# Substitutions in a nanobody against a Micrococcales deaminase

The target was 2-iminobutanoate/2-iminopropanoate deaminase from Micrococcales.

Target sequence: MTQQPSFGTYSSARVASGIVFTSGKVGLTDDGVRPEAFADEVRAAIADLERTLVEHGASLASLVQVQCILSDMANFDEFNAVYTECIPAPVPPRFTHGGALVQNFRFEIVGIAEVESA

Starting nanobody, numbered sequentially: EVQLVESGGGVVQPGGSLRLSCAASGFSFSDYGTAWYRQAAGIERELIASIAGDDYAFYVDSVKGRFTISRDNSENTMYLQMNSLRAEDTGLYYCARRGPVYTGKMYWGQGTLVTVSS

Backbone model:
């Protein structure tokens, strides 16, 4: 990941009719490095999703749909353990599948969330 | 104030069983994903099992099939049933709840020691 996300070919998120739609989030440290441990990569991606949602008046608790992509489905159990620790109730509908990810990332997450009432 | 208190650790022979408990105050287990971590000497704490909702429990490979995480929401208590214990299961066991993911905040108990030795 060498590049500039916010002015490129896509937005980090868009709000339409009170619903936040995010771009895909991958796991990087604050220094822009992919974490060595897979679990930390998952946590970092979910943290970026959460930050994006909060910036638009939503939260992980207001997710209404989630898509998760793993580059290697052998990581499914570890992914689920981390995801379950991170995602609050009520848990949203989710689908998970395998697929190649850019720059050898192992995990990517997309969220759709409701903007929360004050 | 969020507090977590572990109990039930002890000394057990290989192949034996223990049941750990985690009593929580300041939040309801039903509202969050929560987890058990363990820490062997000289190693960082590692996630071993997590649970959210009524029955969404997930395990890392090293404990799958031997450990069972569960909750009793009426007593606001989480459990870890550990069967077929091995020497490598020796360590401090912590229950945990995550704060906002992007902050890195975790709420930990003080830990309960499990020693597996003959």
């Amino acid at each position: 990941m060498t590049q500039q996300p916010s002015f490129g070919t896509y937005s980090s998120a868009r709000v339409a009719s009170g619903i936040v739609f995010t771009s895909g989030k991958v796991g990087l440290t604050d220094d822009g490095v992919r974490p060595e441990a897979f679990a930390d990569e998952v946590r970092a991606a979910i943290a970026d999703l959460e930050r994006t949602l909060v910036e638009h008046g939503a939260s992980l608790a207001s997710l209404v749909q989630v898509q998760c992509i793993l580059s290697d489905m052998a990581n499914f159990d570890e992914f689920n353990a981390v995801y379950t620790e991170c995602i609050p109730a009520p848990v949203p509908p989710r689908f998970t599948h395998g697929g190649a990810l850019v720059q050898n990332f192992r995990f990517e997450i997309v969220g759709i969330a409701e903007v929360e009432s004050a | 104030e969020v507090q977590l208190v572990e109990s039930g650790g002890g000394v057990v022979q290989p192949g034996g069983s223990l049941r750990l408990s985690c009593a929580a105050s300041g939040f309801s287990f039903s509202d969050y994903g929560t987890a058990w971590y363990r820490q062997a000497a000289g190693i960082e704490r590692e996630l071993i099992a997590s649970i959210a909702g009524d029955d969404y429990a997930f395990y890392v490979d090293s404990v799958k099939g031997r450990f069972t995480i569960s909750r009793d929401n009426s007593e606001n208590t989480m459990y870890l049933q550990m069967n077929s214990l091995r020497a490598e299961d020796t360590g401090l066991y912590y229950c945990a709840r995550r704060g906002p993911v992007y902050t890195g905040k975790m709420y930990w108990g003080q830990g309960t020691l499990v020693t597996v030795s003959s």

All structures and outcomes were computed, and none was confirmed by experiment.

## 1. A52G

A52G in CDR2 was predicted to improve binding, and this design became the current lead. Both alanine and glycine only grazed target T84, so the contacts did not explain the gain.

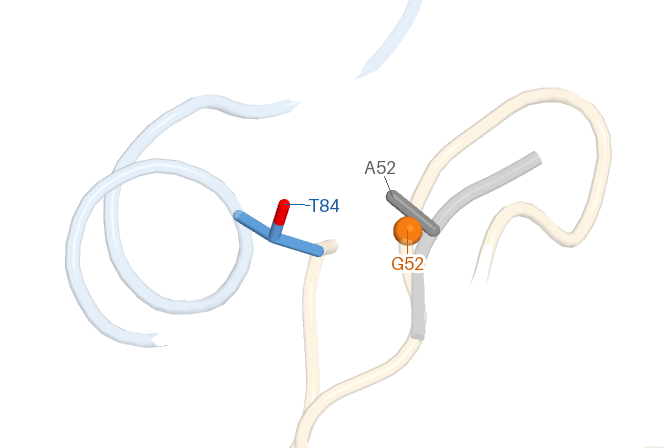
A52G near target T84, with the old side chain gray, the new one orange and target residues blue. Each close-up shows one of several predicted models, with close polar atoms joined by dashes; the text follows the consensus of the predictions, so the two can differ.

## 2. G52E

With G52E, predicted affinity was far lower than for the current lead. Glycine had lain at the edge of target T84, and the variant could not be placed reliably. A long, charged side chain probably did not fit there.

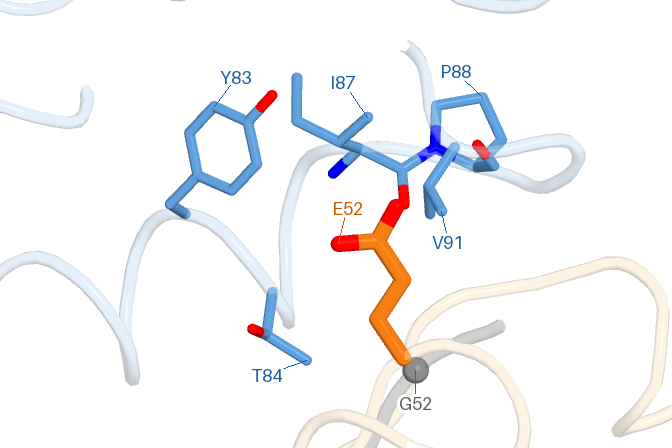
G52E overlaid on the lead's pose, with target Y83, T84, I87, P88 and V91.

## 3. G33P+G52K

G33P+G52K was predicted to impair binding severely. Both glycines had lightly contacted target T84, with G33 in CDR1 also brushing target E85 and I87. No dependable complex emerged. Crowding at binder position 52 was again plausible, although proline could also have distorted CDR1.

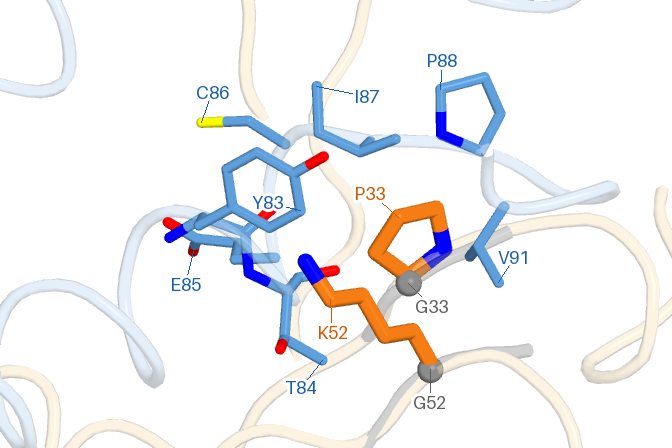
G33P+G52K overlaid on the lead's pose, with target Y83 through P88 and V91.

## 4. Y102E

Predicted affinity fell sharply with Y102E. This CDR3 tyrosine had rested against target helix residues A47, E50 and R51, with a backbone hydrogen bond to E50. The variant's placement was uncertain, but glutamate presumably sacrificed the aromatic packing and brought a like charge near target E50.

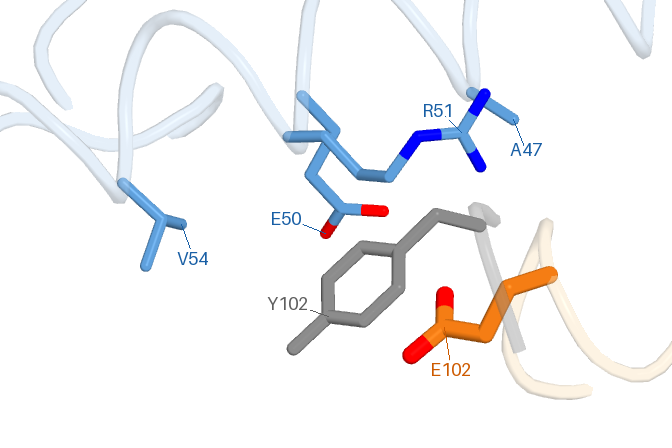
Y102E with target A47, E50, R51 and V54.

## 5. G53S+V101A

The G53S+V101A design had much lower predicted affinity. Binder G53 had skimmed target V91, whereas V101 in CDR3 had nestled against target I46, A47, E50 and C86. No reliable pose was obtained. Alanine may have underfilled that largely nonpolar patch, but its effect was not isolated.

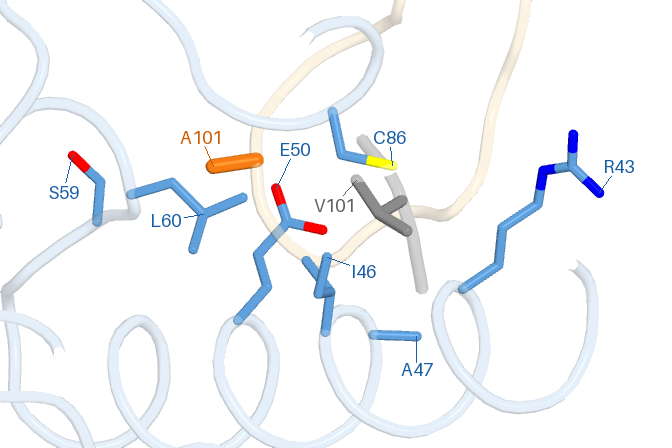
V101A overlaid on the lead's pose, with target I46, A47, E50 and C86.

## 6. V101N

On its own, V101N was predicted to impair binding greatly. Valine had combined nonpolar packing with a backbone hydrogen bond to target E50, and the variant had no well-defined pose. A polar amide was probably costly to bury against target I46 and C86.

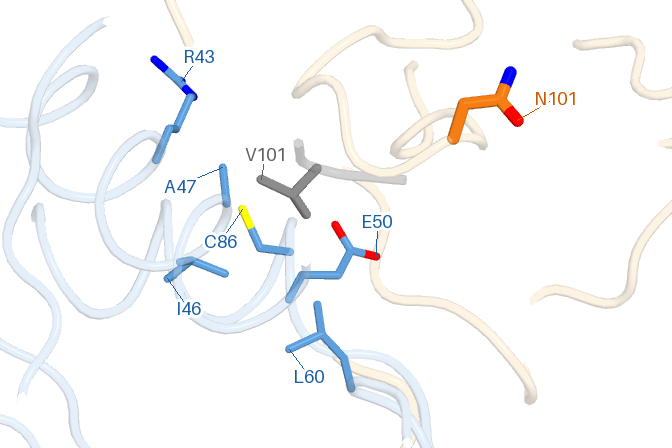
V101N overlaid on the lead's pose, with target I46, A47, E50 and C86.

## 7. D31M+R98H

D31M+R98H gave far lower predicted affinity. Binder D31 had shared a backbone-to-backbone hydrogen bond with target A89. Binder R98, though near the like-charged target R43, had lain against target E85 and C86 and formed a salt bridge with E85. The new complex was uncertain. A shorter, mostly neutral histidine would probably lose the bridge, but D31M may have contributed.

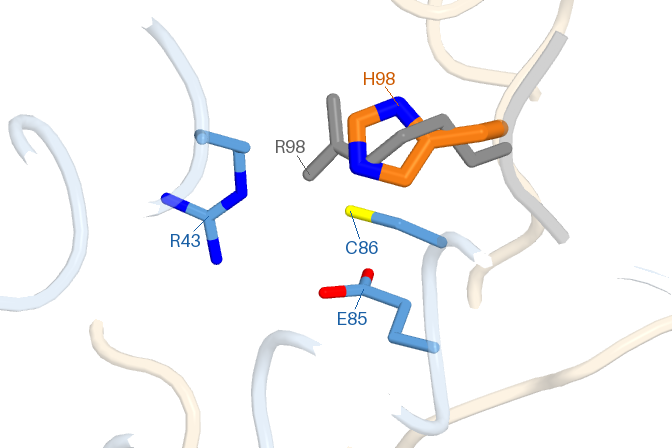
R98H with target R43, E85 and C86.

## 8. A35K+F58S

A large loss of binding was predicted for A35K+F58S. Binder A35 had contacted target E85, and F58 in CDR2 had covered target helix residues N80, A81 and T84. The variant could not be positioned with confidence. Lysine may have been too bulky despite its complementary charge, or serine too small to replace the ring.

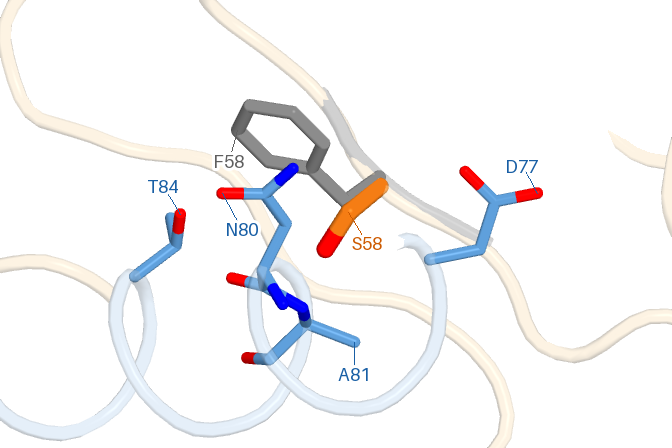
F58S overlaid on the lead's pose, with target D77, N80, A81 and T84.

## 9. R98Q+Y102D

Predicted affinity was much lower for R98Q+Y102D. The pair removed both the charge that bridged to target E85 and the ring that lay on target A47, E50 and R51. No trustworthy pose resulted, and either loss could have been responsible.

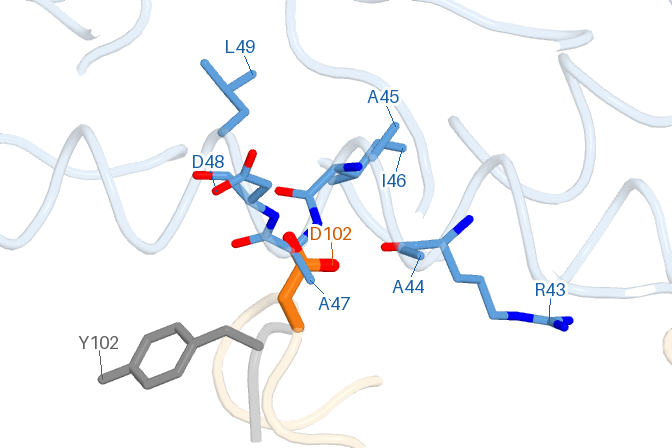
Y102D overlaid on the lead's pose, with target R43 through L49.

## 10. S50Y+V101L

S50Y+V101L was predicted to impair binding heavily. Binder S50 had sat against target A81 and T84, hydrogen bonding to the A81 backbone, while V101 had occupied the patch around target I46. Either larger side chain may have overfilled its site, although the variant's geometry remained unresolved.

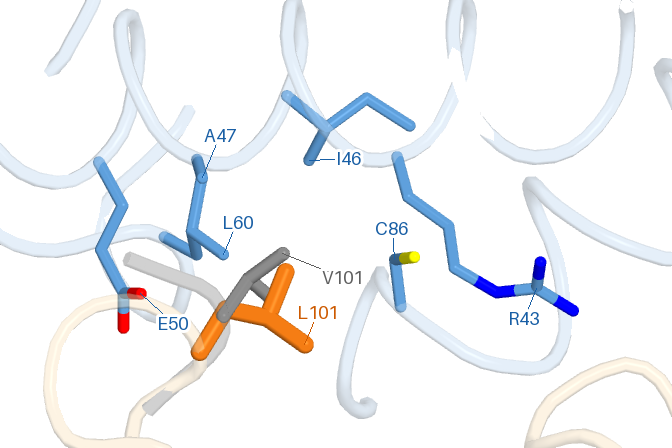
V101L with target I46, A47, E50, L60 and C86.

## 11. A35S+P100E

Predicted affinity was higher with A35S+P100E, and both substitutions entered the current lead. Serine replaced alanine's packing against target E85 with a hydrogen bond, while binder position 100 stayed in marginal contact with target E50. A small hydroxyl donor suits a carboxylate and may have helped, but neither substitution was tested alone.

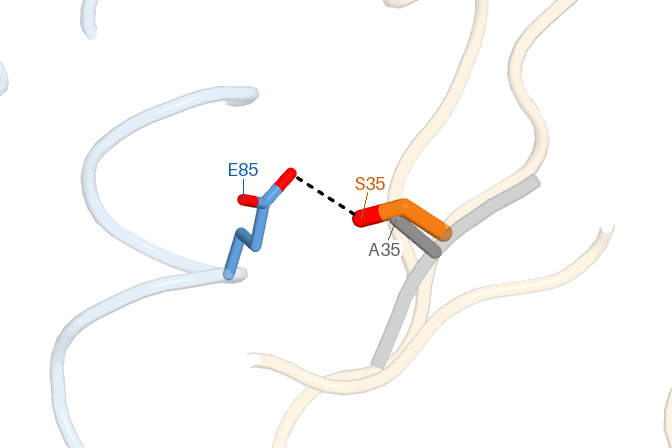
A35S with target E85.

## 12. D31Q+S35G

Against the new lead, D31Q+S35G showed far lower predicted affinity. Binder Q31 only brushed target A89, without the backbone hydrogen bond, and G35 had no hydroxyl to offer target E85. Either missing bond could have contributed to the decline.

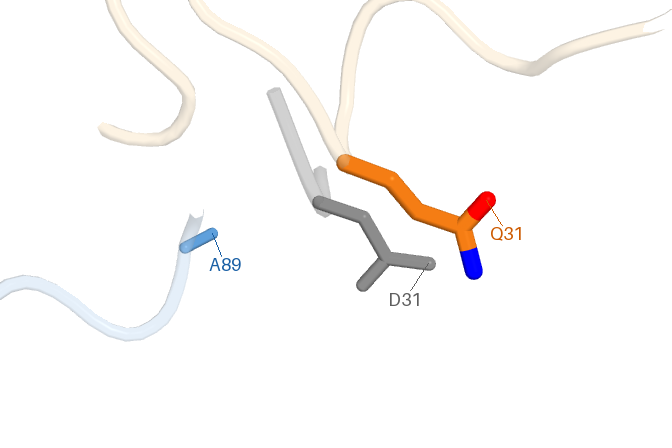
D31Q with target A89.

## 13. D31N+V101I

D31N+V101I was predicted to impair binding markedly. Both positions kept their contacts, and binder S35 and R98 gained packing against target E85 and R43, respectively. The contacts therefore did not account for the cost of these conservative substitutions.

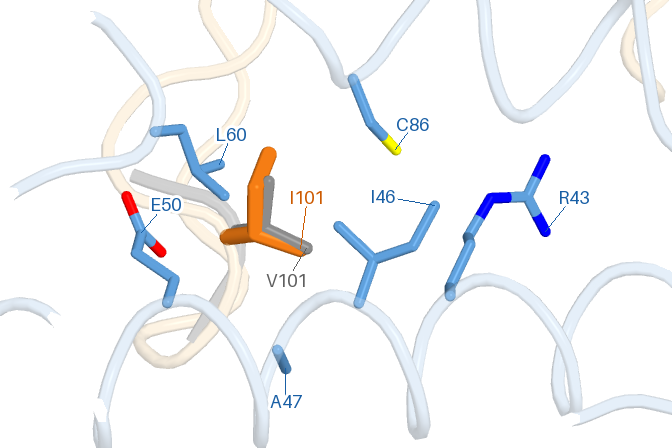
V101I with target I46, A47, E50 and C86.

## 14. E100R+Y102P

With E100R+Y102P, predicted affinity dropped steeply. Binder R100 only grazed target E50 and P88, and P102 made no lasting contact. Binder R98 gained a salt bridge with target E50 but stopped packing against E85, and binder D31 lost its bond to target A89. Removing the tyrosine may have shifted the interface, though E100R could have shared in the effect.

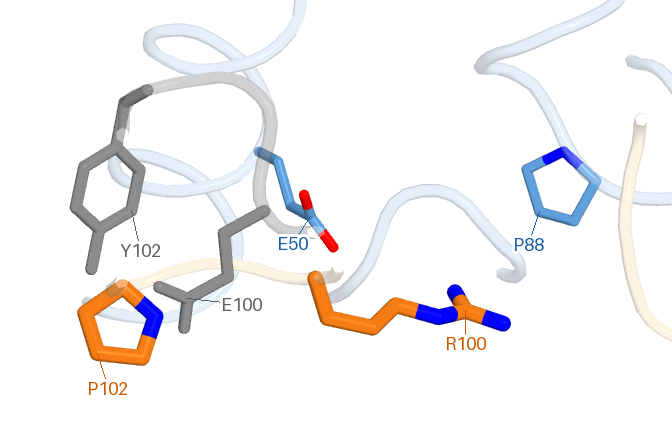
E100R+Y102P with target E50 and P88, the earlier binder overlaid on the new pose.

## 15. S50E+R98F

The S50E+R98F design was predicted to impair binding severely. It removed the hydroxyl that bonded to the target A81 backbone and the charge that paired with target E85, and yielded no credible pose. Both substitutions also made the binder more negative opposite an acidic helix, which was probably unfavorable.

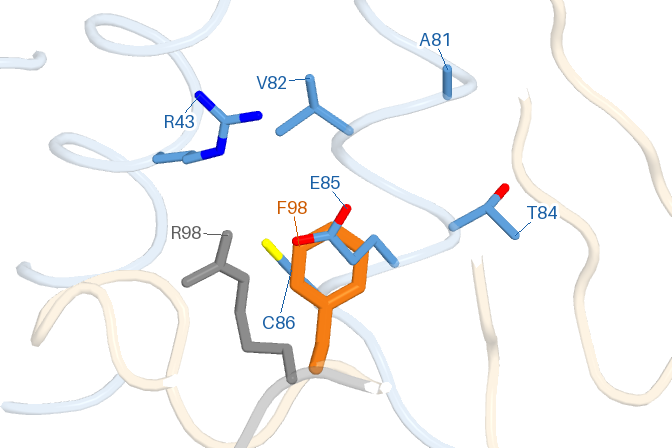
R98F overlaid on the lead's pose, with target R43, A81, E85 and C86.

## 16. M106Y

M106Y in CDR3 gave much lower predicted affinity. Methionine had scarcely reached target E85, whereas tyrosine pressed against it and hydrogen bonded to target R43 and E85. However, binder R98 lost its salt bridge with E85, and binder Y102 lost its packing against target R51. The larger ring appeared to displace interactions worth more than those it added.

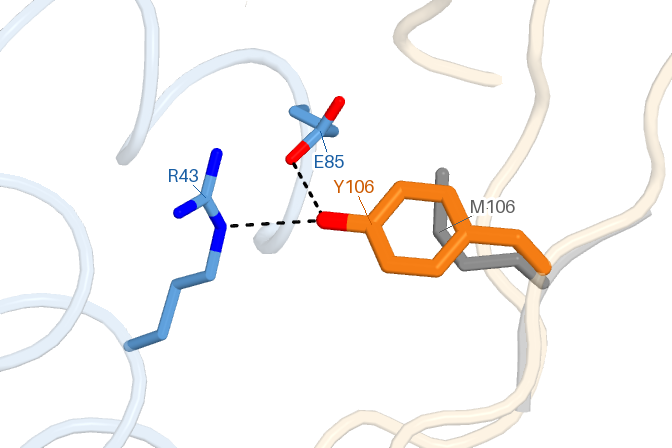
M106Y with target R43 and E85.

## 17. F58G+V101Y

Predicted affinity was far lower for F58G+V101Y. Glycine retained only faint contact with target N80, A81 and T84. Tyrosine still met target E50 but lost the backbone hydrogen bond and the packing against target I46, A47 and C86. Binder D31 also lost its bond to target A89. Too little bulk at one site and too much at the other were both plausible causes.

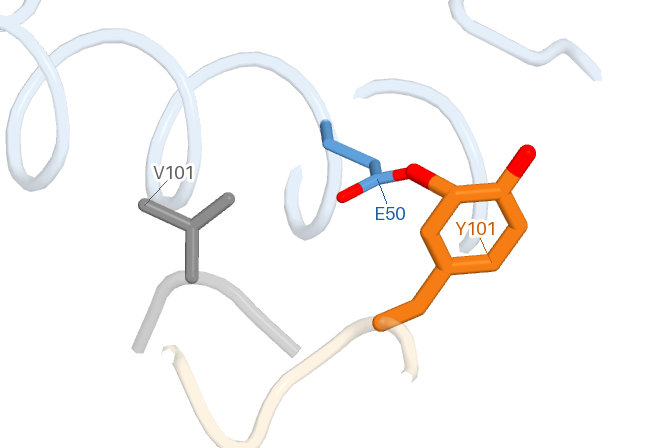
V101Y with target E50, the earlier binder overlaid on the new pose.

## 18. G53P+Y56T

G53P+Y56T in CDR2 was predicted to improve binding and was carried into the current lead. Neither position had held a steady contact in the preceding lead. Proline now lay against target A89 and V91, threonine lightly touched target T84, and binder Y32 gained packing against target P88. Proline's nonpolar ring plausibly suited this target loop, although its contribution was not separated from that of Y56T.

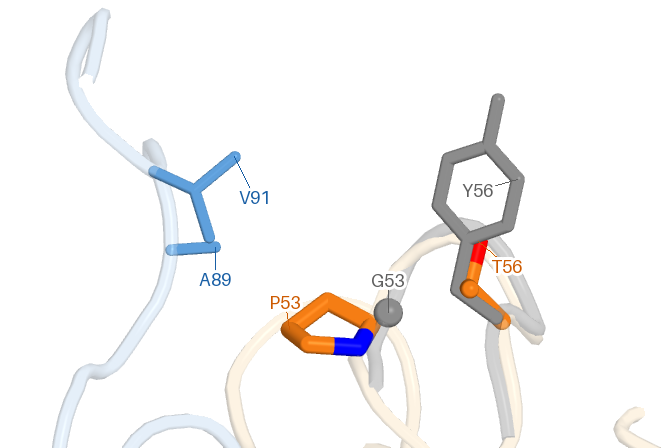
G53P+Y56T with target A89 and V91.

## 19. S28T+Y102P

S28T+Y102P lowered predicted affinity greatly. Binder position 28 had no stable contact before or after, while P102 lost the tyrosine's packing and its backbone hydrogen bond to target E50. Binder R98 again formed a salt bridge with E50. The resemblance to design 14 pointed to proline, which lacks both an aromatic ring and a backbone NH, as the likelier cause.

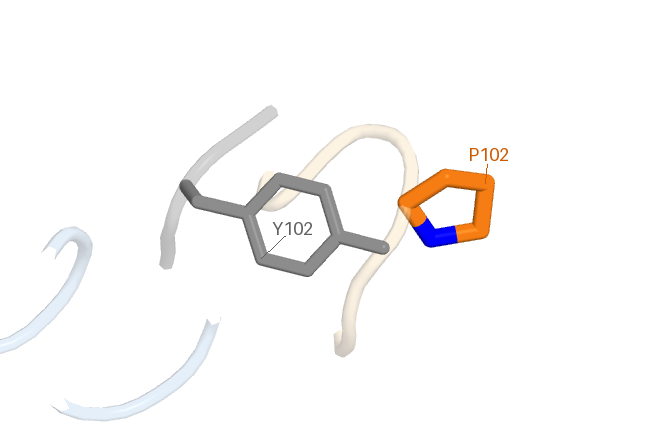
Y102P, with the earlier binder overlaid on the new pose and no target residue near enough to draw.

## What the predictions favored

Design 18 ranked best overall. It carried A35S+A52G+G53P+Y56T+P100E, had far higher predicted affinity than the start, and formed a confidently modelled interface.

Final sequence: EVQLVESGGGVVQPGGSLRLSCAASGFSFSDYGTSWYRQAAGIERELIASIGPDDTAFYVDSVKGRFTISRDNSENTMYLQMNSLRAEDTGLYYCARRGEVYTGKMYWGQGTLVTVSS

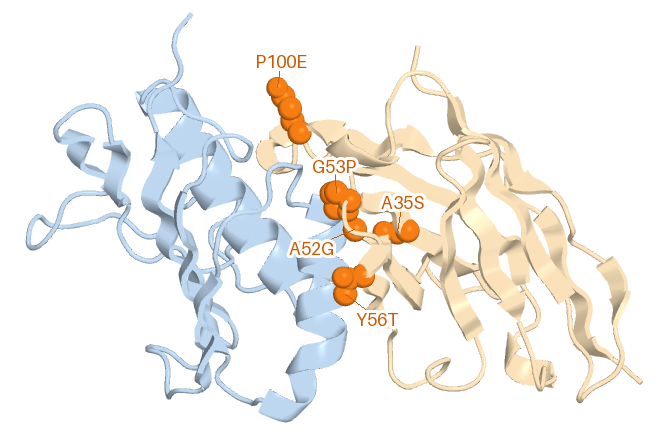
The final complex, with the target pale blue, the binder pale orange and side chains that differ from the start as orange spheres.

Against the target helix bearing I46, A47, E50 and R51, the predictions favored a compact, nonpolar valine at binder position 101 and an aromatic tyrosine at 102. Along the helix bearing target A81, T84 and E85, they favored an aromatic ring at binder position 58, small hydroxyl side chains at 35 and 50, glycine at 52, and arginine at 98 to pair with target E85. Binder framework residues Y37, L47 and K64 also engaged this helix but were never varied. Binder P53, Y32 and the D31 backbone met the target loop containing P88, A89 and V91. Of these preferences, only those at 52, 101 and 102 rested on single substitutions.

The predictions argued against long, charged side chains at binder position 52, a polar residue at 101, an acidic one at 102, and added bulk at 106 that cost the salt bridge to target E85. Paired substitutions suggested, less directly, avoiding a change in size at 101, proline at 102, and removal of the ring at 58 or the positive charge at 98.